Engineer: The site on this PIN domain-containing protein from Katanobacteria mixes hydrophobic helix side chains with loops rich in asparagine and aspartate. How does a nanobody cover the greasy part while satisfying the polar groups beside it?

The target is: MDIFIDASAFIALWNADDTNHKAAITKSQTLVQENAQVFTSNIVVCEVLTVLSLRISKQKALEFGETVFDNGLNVVLIDEDLQHDSWEIFRKIAGKNVSFFDCTAFALMQSVDVKKVFSFDQDFKKQGFYLV

The starting nanobody is: QVQLVESGGGLVQAGDSLRLSCAASGRRIFIPYIGWFRQAPGKERERVASIMILAGIKDYADSVKGRFTISRDNAKRTLYLQMNTLKPEDTAVYYCAAKAQSGVIYWGQGTQVTVSS

In silico complex, binder last:
């Protein structure tokens, strides 16, 4: 597992009107060309399904879900230990714009010693991760 | 590990349609790139159609745009190529291929498509 995929990247890929859509497509092509070992979390998947359903359509969310659940993408479960770590990170970060969802990603990436993230959210860079 | 088996090829006349199938079996691993390739006698293997899985993007060779459609059925682990308005120039062995995250490419053994004028 080398690169974590954040919700902002999936949303950009699956929403053609997203400001980052073209950039997301280019980055995903590069990741395939470089044989990147990508993974995400169940919390990211939940967030993306919800955002796509509410902001675009139920049909788009279903298409995303079928792609993720039926193609063997590595989706790591945020268990009780990671949830506890996420809560500790959330308590310590002062900004109102850093979501608990982001904190689950920070906790997971720290626990598996992954430094690289496919994301358009600058909060990852602020936490010491490398945006791909 | 992953096995790919093509079917649906055959001898047809120009203007006809064929539907190729590629059934996957073996371990379920993430395949970020999957597609159809073909090799005509005396020519190099060329990409016909492909899907980038994370984005759901389909891409086609210029020579088949508008005539061929790639699709898949995830529940059946099957990739399809619908080939309409076939031309003698489409005569080739058609292969499905899947690129794993490791960079390993799994190939099927191919299915012959022959289009007579």
């Amino acid at each position: 597992m080398d690169i974590f995929i954040d919700a902002s990247a999936f949303i950009a890929l699956w929403n053609a009107d997203d400001t980052n859509h073209k950039a997301a497509i280019t980055k995903s092509q590069t990741l395939v060309q470089e044989n990147a070992q990508v993974f995400t979390s169940n919390i990211v998947v939940c967030e993306v399904l919800t955002v796509l359903s509410l902001r675009i359509s139920k049909q788009k969310a279903l298409e995303f879900g079928e792609t993720v659940f039926d193609n063997g993408l590595n989706v790591v479960l945020i268990d009780e230990d990671l949830q506890h770590d996420s809560w500790e990170i959330f308590r310590k970060i002062a900004g109102k714009n850093v979501s608990f969802f982001d904190c689950t990603a920070f906790a997971l990436m720290q626990s598996v010693d992954v430094k690289k993230v496919f994301s358009f959210d600058q909060d990852f860079k602020k936490q010491g991760f490398y945006l791909v | 590990q992953v096995q790919l088996v093509e079917s649906g090829g055959g001898l047809v006349q120009a203007g006809d349609s064929l539907r190729l199938s590629c059934a996957a079996s073996g371990r379920r691993i993430f395949i970020p790139y999957i597609g159809w390739f073909r090799q005509a006698p005396g020519k190099e293997r060329e990409r016909v159609a492909s899907i980038m899985i994370l984005a759901g993007i389909k891409d086609y060779a210029d020579s088949v745009k508008g005539r061929f459609t790639i699709s898949r059925d995830n529940a059946k682990r099957t990739l399809y190529l619908q080939m309409n308005t076939l031309k003698p120039e489409d005569t080739a062995v058609y292969y499905c291929a899947a690129k794993a995250q490791s960079g390993v490419i799994y190939w099927g053994q191919g299915t012959q498509v022959t289009v007579s004028s």

Analyst: Initially its CDR2 lies against the helices, while CDR1 and CDR3 meet loops and a strand. Numbering is sequential along each chain, without an antibody scheme. All structures and outcomes here are computed, not measured.

Engineer: Take binder Ala55 to Leu. The alanine grazes target Leu13, Trp14 and Ile25.

Analyst: The modelled interface deteriorates sharply. No reliable binding arrangement emerges, perhaps because leucine overfills the space.

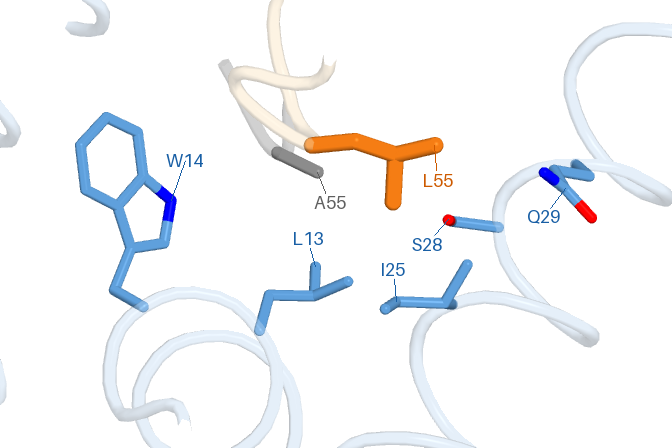
Ala55 to Leu near target Leu13, Trp14 and Ile25, with the old side chain gray, the new orange and the target blue. Throughout, dashed lines are the polar contacts of just the one model drawn; some don't hold up in repeat predictions, and the text doesn't count them.

Engineer: What about Met52 to Leu? The methionine rests against target Ser28 and Gln29.

Analyst: Predicted affinity increases, and this becomes the incumbent, the design to beat. Leucine only brushes target Ile25, Ser28, Gln29 and Val32, so tighter packing is not the explanation. Its lower flexibility may help.

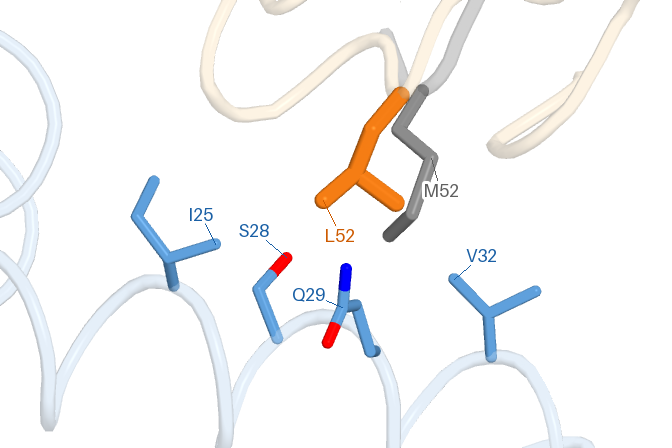
Met52 to Leu beside target Ile25, Ser28, Gln29 and Val32.

Engineer: And Ile57 to Leu, where the isoleucine contacts target Ile25?

Analyst: The modelled interface improves, so Leu57 joins Leu52 in the incumbent. Its partner is still target Ile25. Moving the branch away from the backbone may ease the fit.

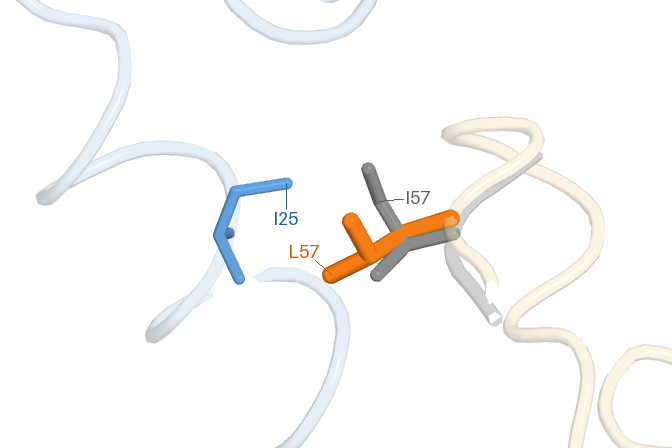
Ile57 to Leu beside target Ile25.

Engineer: This round combines Ile29 to Leu, Phe30 to Leu and Tyr33 to Gly. Phe30 lies against target Val38, Asn71, Gly72 and Leu73; Ile29 skims target Asn71, and Tyr33 target Val32.

Analyst: Predicted affinity decreases steeply, and the complex cannot be placed with confidence. Losing two rings and adding a flexible glycine could unsettle CDR1, but no single replacement can be blamed.

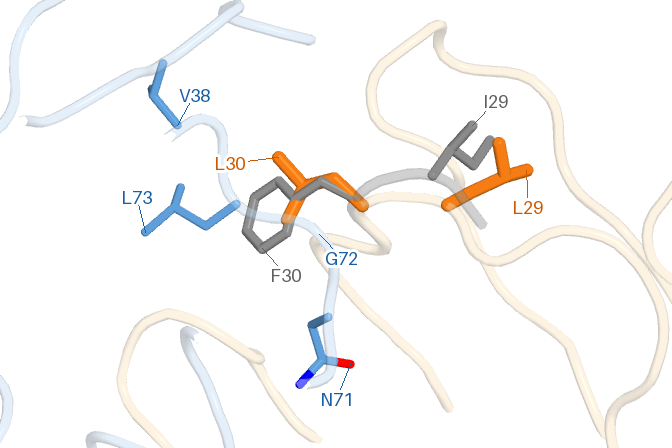
Phe30 to Leu and Ile29 to Leu near target Val38, Asn71, Gly72 and Leu73.

Engineer: Suppose Phe30 to Trp comes alone, at that same patch?

Analyst: The modelled interface deteriorates. Tryptophan keeps target Asn71, Gly72 and Leu73 but loses Val38. Binder Gln101 gains contacts, yet binder Leu54 leaves target Leu73, suggesting that the larger ring disturbs nearby packing.

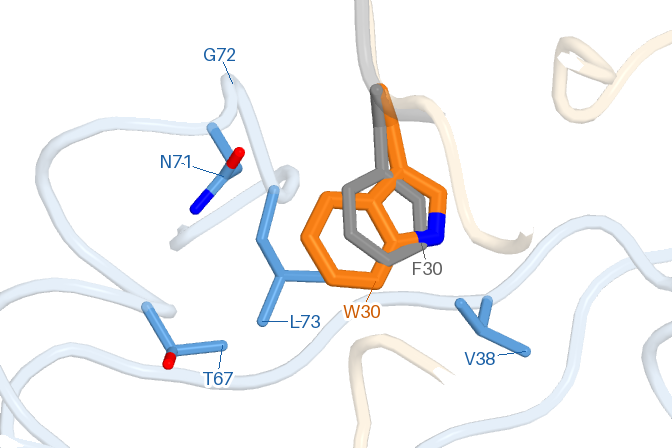
Phe30 to Trp near target Val38, Asn71, Gly72 and Leu73.

Engineer: What does Leu52 to Met do, given leucine's light touch on the target helix around Ser28?

Analyst: It decreases predicted affinity. Methionine regains target Ser28 and Gln29, while binder Pro32 loses target Val32. Closer contact at one position may cost contact elsewhere.

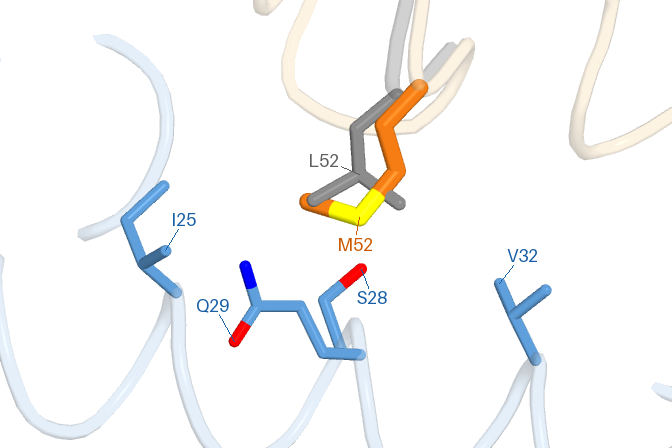
Leu52 to Met beside target Ile25, Ser28, Gln29 and Val32.

Engineer: Consider Ala55 to Ile. In the incumbent, the alanine sits against target Leu13.

Analyst: A large deterioration of the modelled interface follows. Isoleucine reaches target Leu13 and Ile25, but binder Leu54 loses target Ile5, and binder Leu57 loses target Ile25. As with leucine here, bulk seems the problem, probably wedging CDR2 away.

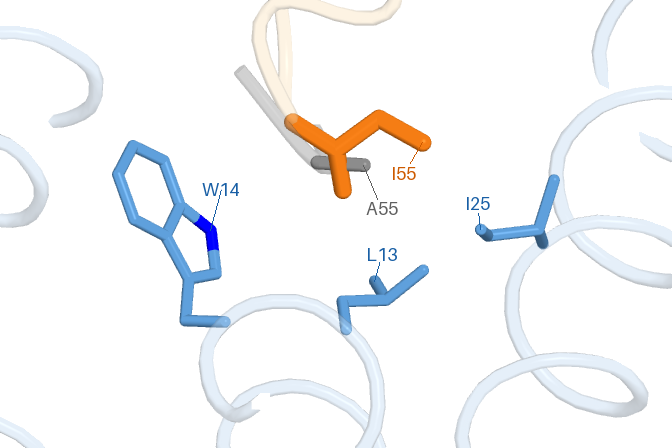
Ala55 to Ile near target Leu13, Trp14 and Ile25.

Engineer: How does Leu57 to Trp fare? The leucine leans on target Ile25.

Analyst: Predicted affinity is essentially unchanged, and Leu57 stays. Tryptophan keeps that partner, while binder Tyr33 and Leu52 settle against target Val32 and Ser28 respectively. There is apparently room for a ring, but no reward.

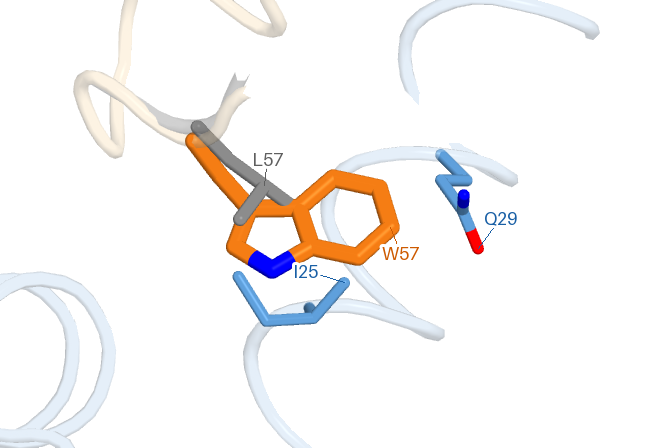
Leu57 to Trp near target Ile25 and Gln29.

Engineer: In CDR3, Gly103 hardly meets target Asn35. What about Gly103 to Tyr?

Analyst: The modelled interface deteriorates. Tyrosine gets no better hold on Asn35. Binder Lys99 and Gln101 lose hydrogen bonds to the target backbone at Val32 and Val38, although Gln101 finds one at Ala36. The loop may depend on glycine's flexibility.

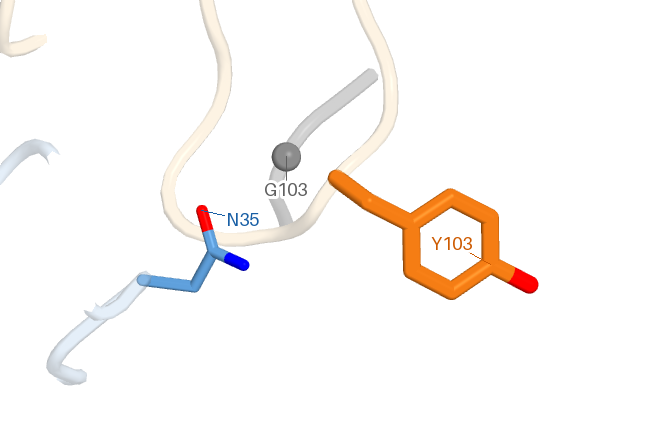
Gly103 to Tyr beside target Asn35.

Engineer: Take Ile34 to Val, Leu52 to Met and Leu57 to Ile together. Ile34 has no lasting target contact, Leu52 brushes the helix, and Leu57 touches target Ile25.

Analyst: Predicted affinity decreases greatly. Val34 stays out of contact, Met52 meets target Ser28 and Gln29, and Ile57 keeps target Ile25. Binder Pro32 loses target Val32, and binder Leu54 target Ile5. Undoing two earlier gains probably contributes; valine's share is unknown.

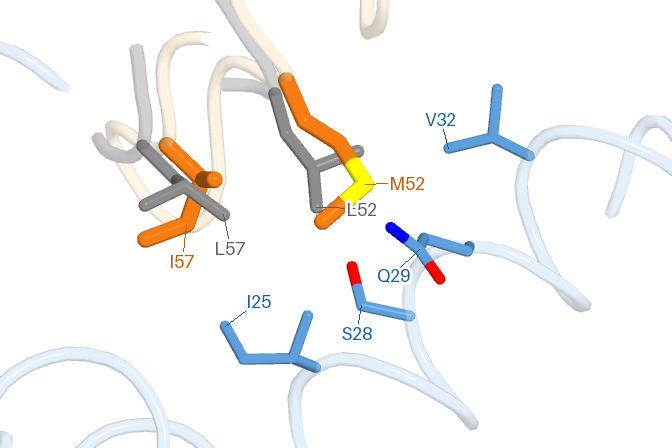
Leu52 to Met and Leu57 to Ile beside target Ile25, Ser28, Gln29 and Val32.

Engineer: Now Pro32 to Ser, Tyr33 to Ala and Val104 to Glu. Pro32 rests on target Val32, Tyr33 grazes it, and Val104 has no regular partner.

Analyst: The modelled interface improves, and all three enter the incumbent. Ser32 keeps target Val32; Ala33 and Glu104 make no persistent contact. Binder Phe30 trades target Gly72 for target Asn74, and binder Leu54 gains target Ser28. The binder's own Asn74 bonds to the backbone of target Glu66, while binder Arg72 and Gln101 each lose a hydrogen bond. The nanobody seems to reseat itself, though the credit cannot be divided.

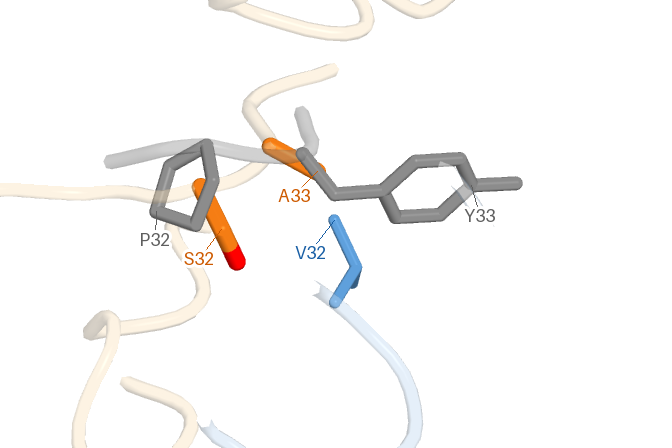
Pro32 to Ser and Tyr33 to Ala beside target Val32.

Engineer: What follows from Arg28 to Thr, Ser32 to Pro and Ala55 to Ser? The old residues respectively skim target Asn71, contact target Val32 and contact target Leu13.

Analyst: Predicted affinity decreases sharply. Thr28 grazes target Gly72, and the other two keep their partners, but the contacts gained in the previous round vanish. Proline may undo the reseating, or serine's hydroxyl may suit Leu13 poorly; this round cannot separate the causes.

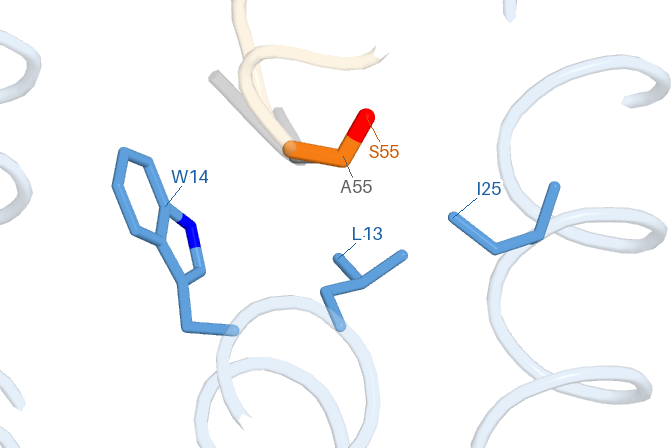
Ala55 to Ser near target Leu13, Trp14 and Ile25.

Engineer: And Phe30 to Leu by itself? The ring now covers target Asn71, Leu73 and Asn74.

Analyst: The modelled interface deteriorates. Leucine keeps the latter two but loses Asn71. Binder Leu54 loses target Leu73, and binder Asn74 its bonds to the target backbone at Thr67 and Phe69, despite new hydrogen bonds from CDR3. The flat ring probably helps hold this region in register.

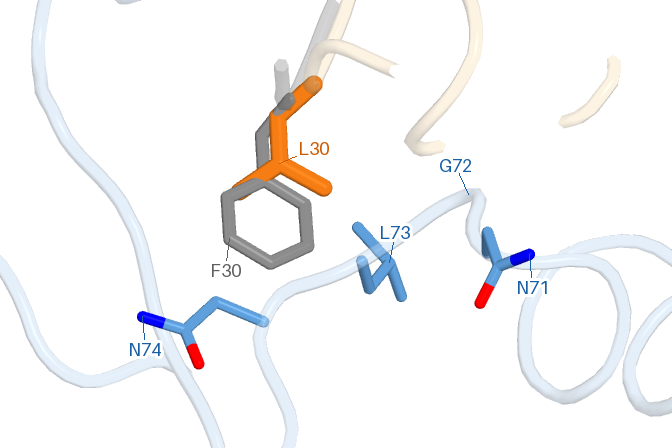
Phe30 to Leu beside target Asn71, Gly72, Leu73 and Asn74.

Engineer: Consider Ile53 to Arg, Gly56 to Asp and Lys99 to Phe. Ile53 and Gly56 lightly touch target Trp14 and Thr67, with Ile53 also near Gly72 and Leu73. Lys99 lies against target Val32.

Analyst: The modelled interface deteriorates severely, leaving no trustworthy docked structure. Two new charges near hydrophobic surface could be costly, but the replacements are not isolated.

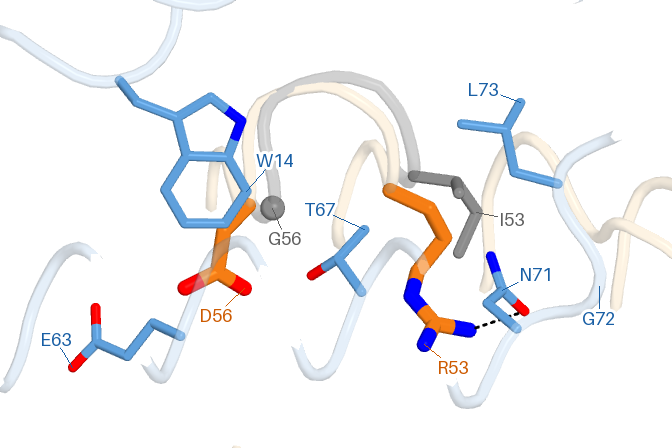
Ile53 to Arg and Gly56 to Asp near target Trp14, Thr67 and Leu73.

Engineer: What about Phe30 to Gln, where the ring meets target Asn71, Leu73 and Asn74?

Analyst: Predicted affinity decreases by a wide margin. The contacts shift just as with leucine, so they do not explain the larger drop. Plausibly, a polar amide covers target Leu73 poorly.

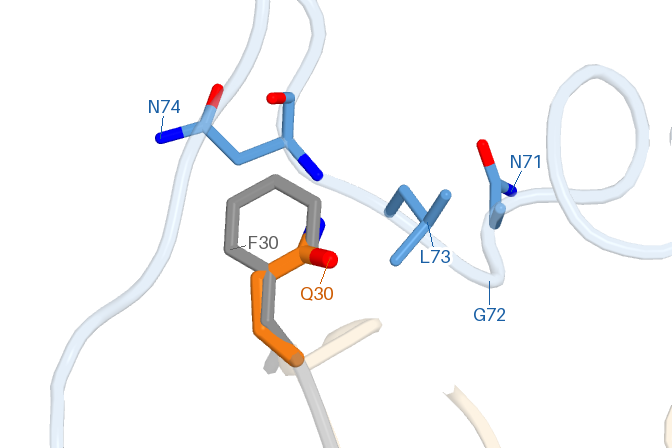
Phe30 to Gln beside target Asn71, Gly72, Leu73 and Asn74.

Engineer: Which design is best overall?

Analyst: The incumbent carrying Ser32, Ala33, Leu52, Leu57 and Glu104. Its interface is confidently modelled, and predicted affinity increases greatly over the start.

Its sequence is: QVQLVESGGGLVQAGDSLRLSCAASGRRIFISAIGWFRQAPGKERERVASILILAGLKDYADSVKGRFTISRDNAKRTLYLQMNTLKPEDTAVYYCAAKAQSGEIYWGQGTQVTVSS

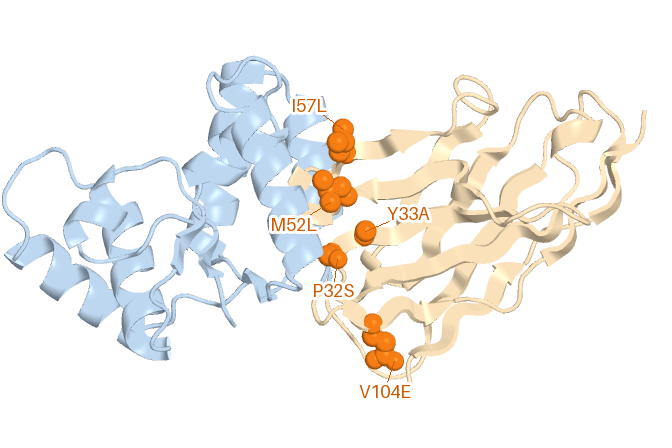
The whole final complex, with the target pale blue, the binder pale orange and side chains that differ from the start as orange spheres.

Engineer: So what does this target want from a binder?

Analyst: The predictions favor a closely fitted hydrophobic center with polar edges. Binder Leu54 contacts target Ile5, Phe10, Ser28 and Leu73, and its backbone bonds to target Trp14. Binder Asn74 and Gln101 bond to target backbone, while binder Ser32 and Lys99 flank target Val32. Of these, Leu54, Asn74 and Gln101 are never varied, so their importance is inferred from contacts.

Among the replacements tried, the predictions favor phenylalanine at binder position 30, leucine at 52, a small alanine at 55, leucine or tryptophan at 57, and glycine at 103. Ser32, Ala33 and Glu104 are supported only as a set. Avoid bulk at 55, a polar amide at 30, and extra contact that comes at the expense of Leu54's packing.